Designing a minibinder against molybdenum cofactor guanylyltransferase

The target, molybdenum cofactor guanylyltransferase from Fulvivirga: MDKKIPHPDLYGLVLIGGKSSRMGTDKSMLQYHKVTQREYSYQLLSKYCSRVFLSCNPTQQDSLALPHIVDTHCEGPMTGILSAHEEYPQASWLVLACDMPYVDIDILNQLLLHRDDSSIATCFYKERIEPLCAIWEASCFPSFKKYHRSGNRSPRRFLEENKIKALFPTESEKKKLRNINEG

The starting binder, 66 residues long: QEEEEEDEEEEEILEILLKIIRRILKKFMRLYGKYDGFQDVLANLFLIMRKLRRRLRRVRRRRRRR

Folding the sequences together gives this model.
């Protein structure tokens, strides 16, 4: 019997909805690994997160076998994250989008090693903040909800405007953080 | 006076422990971080380091109130 000791206040969120899921190019179903990208990402986050969910749109929910949270607003990744908060308001979230297929355990180890829960998030700064491979602390959500209600839709800009813990990746880490199939 | 000295000593000890643990953890991740058998150990070490950081923040807040 092999027992894992995850971070009990940290949940995982795999973002599978959005533009990449339309018209036969659902990137979360691509197989850069032995399994689909959504399944790979779920398994990866499960190494450290006590519970892991796929963030999906309503059209996807009937076909999902893995645990999921439906984003009924479908206004990009921001409402995916906000929907997760609505379901589990006390959790912090390790968020991972499927368009970064080469993210691996080394990347997660860096986020956890440098996690600063006195900030609203721990995230990488490539040439700009990468908001969708990041730890979003529970404390961010009062401000994040206000930000969304004010008409804003960019998680990256939200993080830029708040106290965050920014990590500066090595060149090897940048390759793992590369977004793929943008269009 | 004695409380202030105890808080100062505690802050120094915690800072030293965090530096040492971070250094050991970085080396451990470099050598063993790709092996699945070690992820539970890493998870526990990250949790310990997070608890120590929280304790350090509490000590620093106490000292600032004085």
């Amino acid at each position: 019997m092999d027992k894992k000791i995850p971070h009990p206040d940290l949940y995982g969120l795999v973002l599978i909805g959005g533009k990449s899921s339309r018209m036969g190019t659902d990137k979360s179903m691509l197989q850069y690994h032995k399994v689909t990208q959504r399944e790979y990402s779920y398994q990866l986050l499960s190494k450290y997160c006590s519970r892991v969910f796929l963030s999906c749109n309503p059209t996807q929910q009937d076909s999902l076998a893995l645990p999921h949270i439906v984003d009924t607003h479908c206004e990009g990744p921001m409402t995916g994250i906000l929907s997760a908060h609505e379901e589990y308001p006390q959790a912090s979230w390790l968020v991972l989008a499927c368009d970064m297929p080469y993210v691996d355990i080394d990347i997660l180890n860096q986020l956890l090693l440098h996690r600063d829960d006195s900030s609203i998030a721990t995230c990488f700064y490539k040439e700009r903040i990468e908001p969708l491979c990041a730890i979003w602390e529970a404390s961010c959500f009062p401000s994040f909800k206000k930000y969304h209600r004010s008409g804003n839709r960019s998680p990256r800009r939200f993080l830029e405007e708040n106290k965050i813990k920014a990590l500066f990746p090595t060149e090897s880490e940048k390759k793992k953080l590369r977004n793929i199939n943008e269009g | 006076q004695e409380e202030e000295e105890e808080d100062e000593e505690e802050e120094e000890i915690l800072e030293i422990l965090l530096k040492i643990i971070r250094r050991i953890l970085k080396k451990f991740m470099r050598l063993y971080g790709k092996y699945d058998g070690f992820q539970d150990v890493l998870a526990n070490l990250f949790l310990i380091m997070r608890k120590l950081r929280r304790r350090l923040r509490r000590v620093r807040r106490r000292r600032r109130r004085r």

The site on the target combines helices and loops. Its helices supply K47, Y48, I105, D106, N109, L112, L113 and H114, and its loops supply P6 to D9, R115 to S118 and E137. The binder has two helices joined by a loop, and at the outset the model cannot place it reliably on the target.

All structures and binding effects here are model predictions, not experimental findings. Each candidate is made from the running best and compared with it, and every change is to the binder.

1. The first candidate carries R53S, in helix 2. It ranks worse than the start. Serine removes a long, positively charged side chain and is less favorable in a helix, but neither version has a dependable pose, so no contact explains the result.

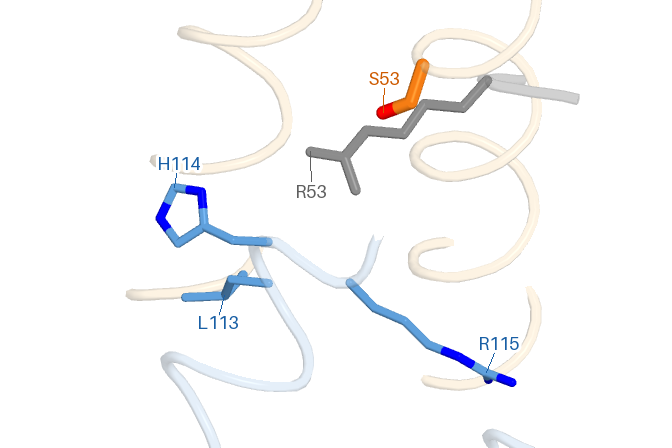
R53S near target L113, H114 and R115, with the old side chain in gray, the new one in orange and target residues in blue. In every panel, a dashed line is a polar contact in that particular model; the text follows the consensus of the predictions, so the two can differ.

2. Next door, R54D reverses a charge on helix 2. Predicted binding is reduced. An acid might be unwelcome near a site with several aspartates, though that is a guess while the binder's position remains unsettled.

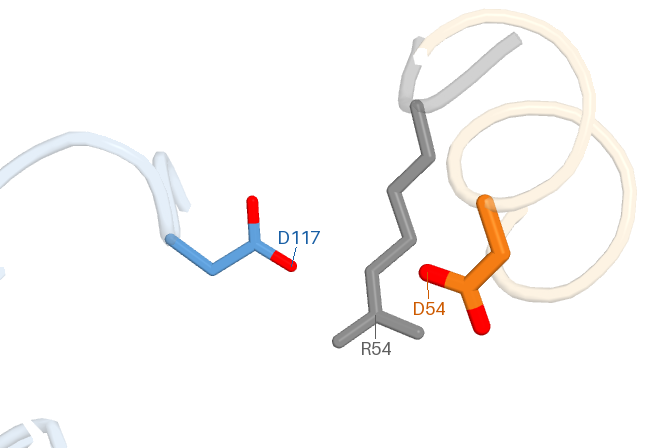
R54D with target D117.

3. F46L replaces an aromatic ring in helix 2 with a smaller, branched side chain. This candidate also ranks worse. The position stays hydrophobic and the binder still finds no clear seat, leaving no contacts to compare.

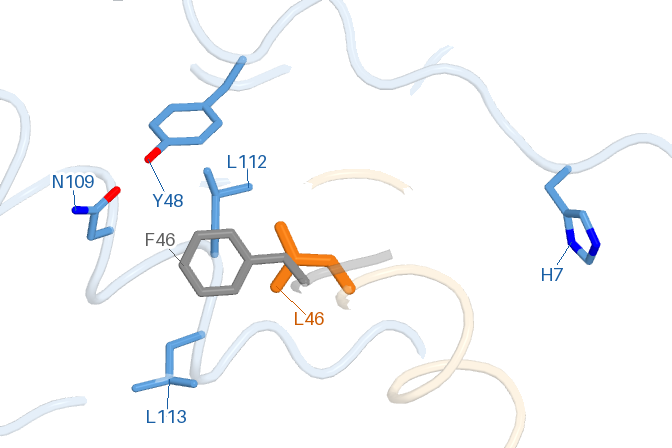
F46L among target H7, Y48, N109, L112 and L113.

4. F46W and R50K are made together in helix 2, and predicted affinity decreases. One enlarges the ring, while the other keeps the positive charge on a different end group. With the pose still uncertain, neither can be singled out.

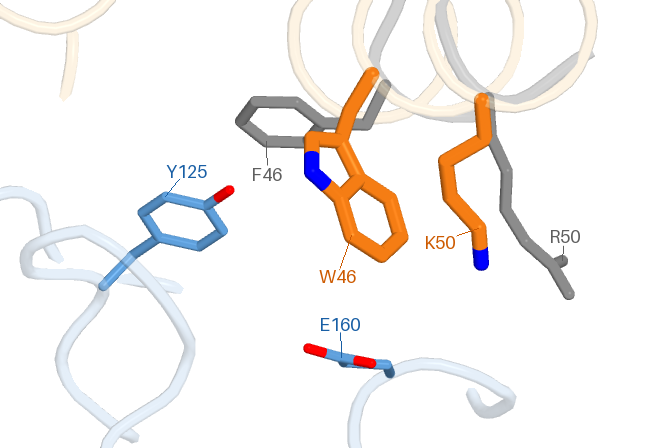
F46W and R50K with target Y125 and E160, the old binder overlaid on the new pose.

5. This candidate combines K26R in helix 1 with D40E, L42I and R57K in helix 2. It is expected to be a weaker binder. Each change preserves charge or hydrophobic character, and these modest exchanges produce no well-defined interface.

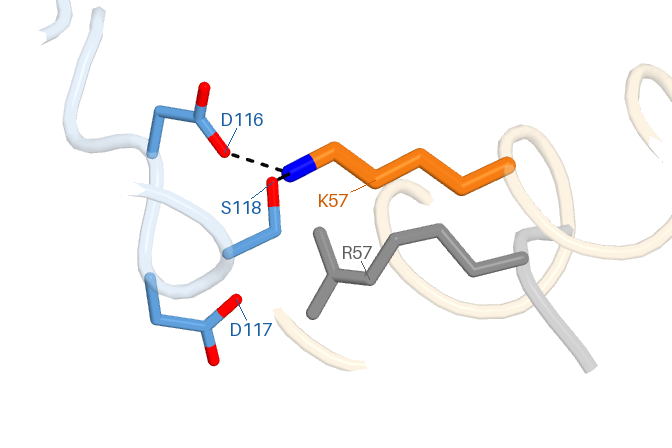
R57K beside target D116, D117 and S118.

6. K26R returns, now with D36G, L47A and R53T in helix 2. By the model, the candidate is less likely to bind. The helix 2 changes all shorten side chains, and glycine and threonine may loosen the helix, but there is no reliable complex in which to check this.

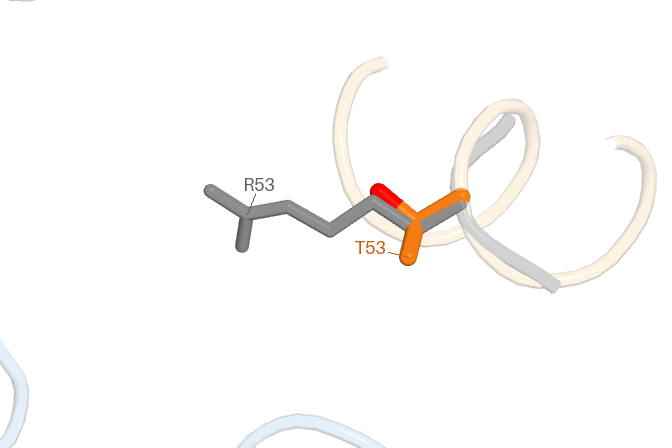
R53T, with the old binder overlaid on the new pose and no target residue near enough to draw.

7. K26T in helix 1 joins L42F, F46L and R54I in helix 2. Predicted binding is reduced. Removing positive charges and shifting the aromatic ring by a helical turn leaves the placement unresolved. The start remains the running best.

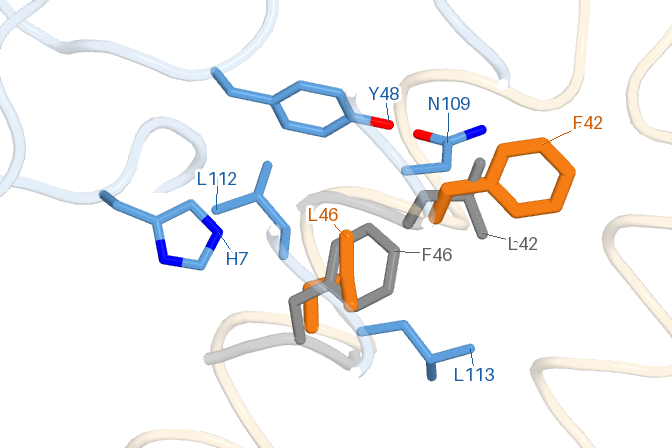
F46L and L42F with target H7, Y48, N109, L112 and L113.

8. R22M is a single change in helix 1. Predicted affinity increases, and this candidate becomes the running best. The model now places the binder with confidence, with M22 resting against target L113 and H114. A flexible, nonpolar methionine plausibly covers the leucine better than a charged arginine, whose tip prefers water or an acidic partner.

Helix 2 can now be read as well. Binder F46 lies against target Y48, N109, L112 and L113, and binder R50 forms salt bridges with target D9 and D117.

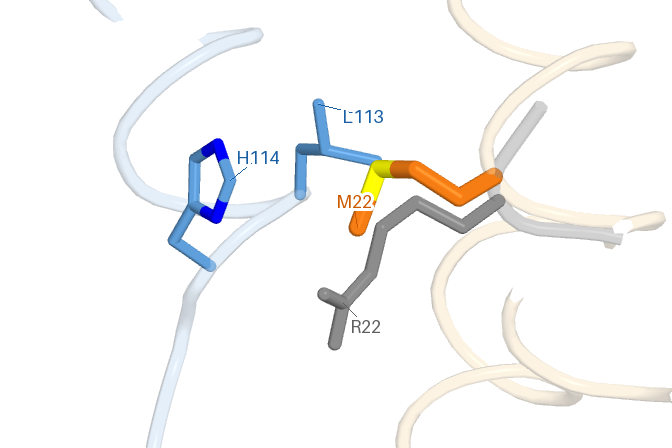
R22M against target L113 and H114.

9. M22I in helix 1 is combined with L42V, R50F and R53G in helix 2. The candidate ranks worse, and its pose is no longer dependable. Phenylalanine cannot make the salt bridges of R50, and glycine has no side chain to replace the hydrogen bond from R53 to the backbone of target L113. Isoleucine also reshapes the residue that touches target L113 and H114, whereas L42 only grazed target Y48 and N109. Any of these changes could contribute.

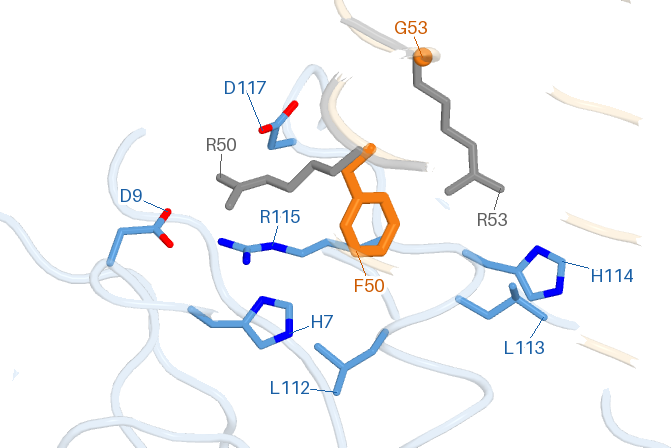
R50F and R53G near target D9, L113, R115 and D117, with the variant overlaid on the earlier pose.

10. L47P puts a proline within helix 2. Predicted affinity decreases sharply. Binder L47 had leaned on target P6 and H7, and the model now loses track of the complex. Proline lacks the backbone NH that a helix needs, so it probably distorts the binding helix as well as removing the leucine's contacts.

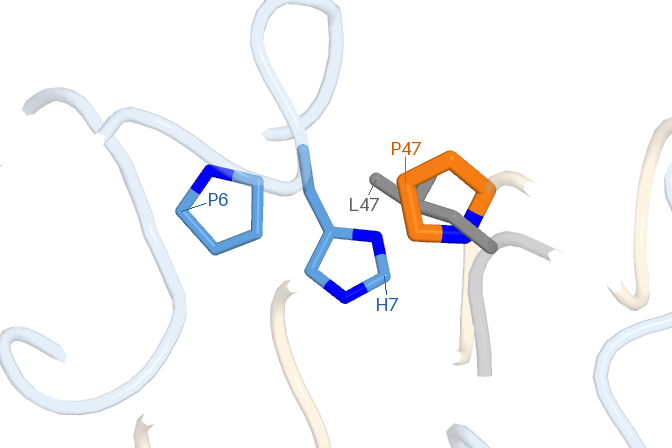
L47P near target P6 and H7, with the variant overlaid on the earlier pose.

11. F46L is tried again, this time with R50Y. Predicted binding is improved, and both changes are carried forward. Binder L46 keeps the hydrophobic contacts with target Y48, L112 and L113, but not the contact with N109. Binder R50 had paired with aspartates while sitting close to the like charge of target R115. Y50 gives up those salt bridges, stays against target R115 and D117, and hydrogen bonds to D117. Binder R54 and R57 also gain contact with that aspartate.

A neutral ring with a polar tip may suit this patch of mixed charges, although the two changes share the credit. F46L alone ranked worse in the starting sequence, a reminder that a change is judged in the context of its neighbors.

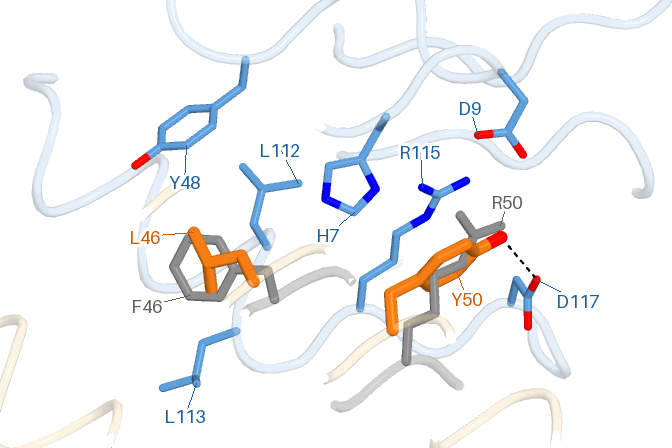
F46L and R50Y among target D9, Y48, L112, L113, R115 and D117.

12. A43F and N44M enlarge adjacent residues in helix 2. The candidate is expected to be a much weaker binder, with no settled pose. Binder A43 had fitted against target Y48, while N44 only brushed target K4. A phenyl ring may be too large for the alanine's space, though this pair does not separate the two effects.

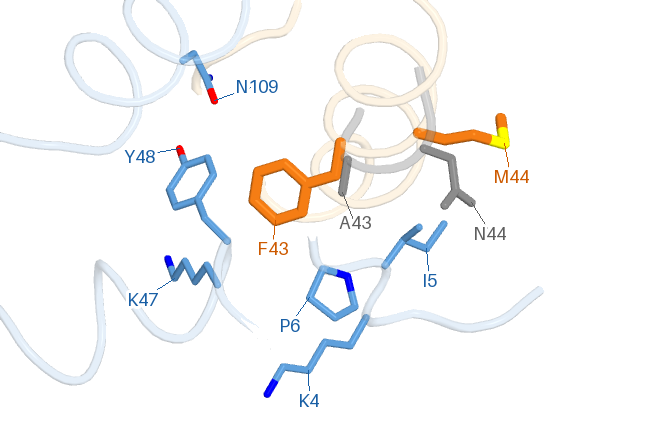
A43F and N44M with target K4, P6, K47 and Y48.

13. Q39A shortens a side chain early in helix 2. Predicted binding is reduced. Binder Q39 had hydrogen bonded to target Y48, and alanine makes no lasting contact with the target. This single change suggests that the position benefits from a side chain long and polar enough to reach the tyrosine.

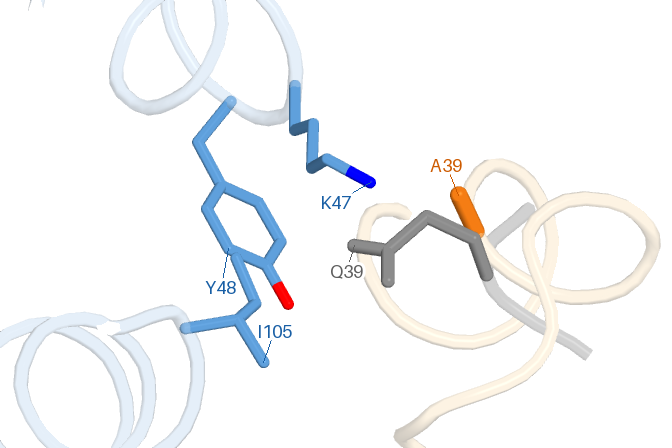
Q39A near target K47, Y48 and I105.

14. E4D in helix 1 accompanies L47F, R57N and R58A in helix 2. The candidate ranks better and becomes the running best. Binder L47 was touching only target H7, whereas the broader ring of F47 spreads across P6, H7 and P8. Proline rings and histidine are good partners for an aromatic face.

Binder N57 exchanges the arginine's salt bridge with target D117, and its contact with S118, for hydrogen bonds to D116 and D117. Binder R53 gains contact with target D116, while Y50 loses its hydrogen bond to D117. Positions 4 and 58 have no persistent target contact before or after, so F47 and N57 are the likelier contributors, though neither is tested alone.

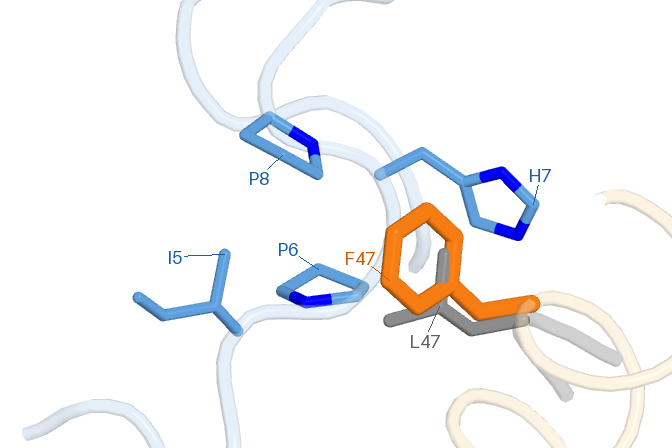
L47F beside target I5, P6, H7 and P8.

15. M29L in helix 1 comes with Q39R and N44M in helix 2. By the model, this candidate is more likely to bind, and all three changes are kept. Binder L29 touches target N109 and L113, as methionine did. R39 retains the hydrogen bond to target Y48 and lays its long side chain along target K47, Y48 and I105. M44 meets target P6, where asparagine had only skimmed K3 and I5.

Backbone hydrogen bonds also appear from binder G33 to target N109 and from binder A43 to target H7, while binder M22 loses contact with target H114. The added nonpolar contact may explain the gain, but no single change can claim it. Since M44 is accommodated here, A43F becomes the stronger suspect in candidate 12.

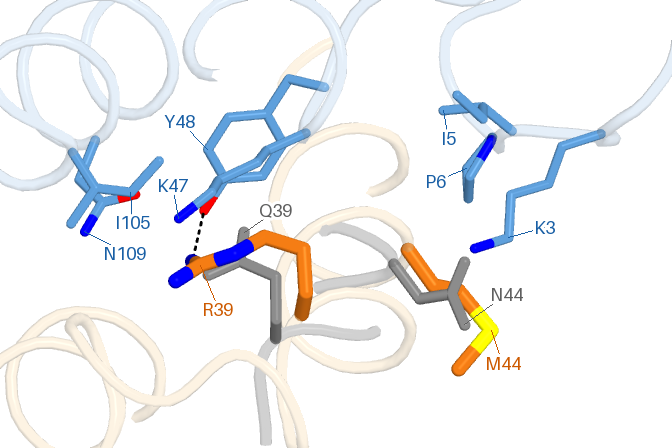
Q39R and N44M with target P6, K47, Y48 and I105.

16. L25A in helix 1 is paired with K34D in the loop. Predicted affinity falls steeply, and the model can no longer position the binder reliably. Binder L25 had covered target L113, and K34 had formed a salt bridge with target D106. Alanine offers less hydrophobic surface, and aspartate would put a negative charge beside another. Either could account for the loss, and neither is kept.

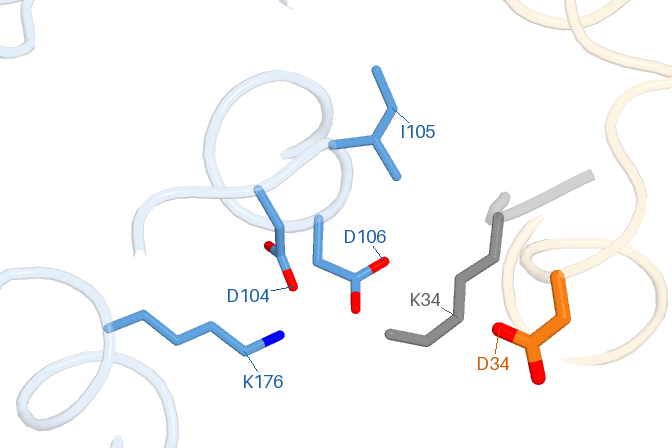
K34D near target D104, I105, D106 and K176, with the variant overlaid on the earlier pose.

Candidate 15 is the best overall and ranks far better than the start, with a confidently predicted interface. It carries E4D, R22M, M29L, Q39R, N44M, F46L, L47F, R50Y, R57N and R58A.

Its sequence: QEEDEEDEEEEEILEILLKIIMRILKKFLRLYGKYDGFRDVLAMLLFIMYKLRRRLNAVRRRRRRR

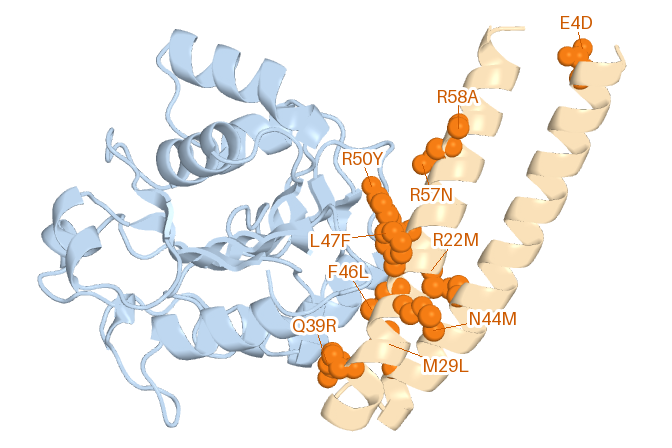
The whole final complex, with the target in pale blue, the binder in pale orange and side chains that differ from the start as orange spheres.

The predictions favor a binder that surrounds target L113 with nonpolar side chains, here M22, L25, L29 and L46, with L46 also reaching target Y48 and L112. Position 22 has the most direct support, since methionine alone settles the pose. Along helix 2, the model favors a long hydrogen-bonding side chain at 39 for target Y48, a small one at 43, and methionine at 44 and an aromatic ring at 47 for the target's P6 to P8 loop.

Around this core, the preferred chemistry is polar. Binder Y50 lies against target R115 and D117, while R53, R54 and N57 engage the target's L113 to D117 stretch. Binder K34 pairs with target D106, and binder D36 with target K47. Many of these preferences rest on combined changes or on the final pose alone. With that caution, the predictions argue against proline at 47, alanine at 39 and probably bulk at 43, and against thinning the cover over target L113 or facing the target's aspartates with acids.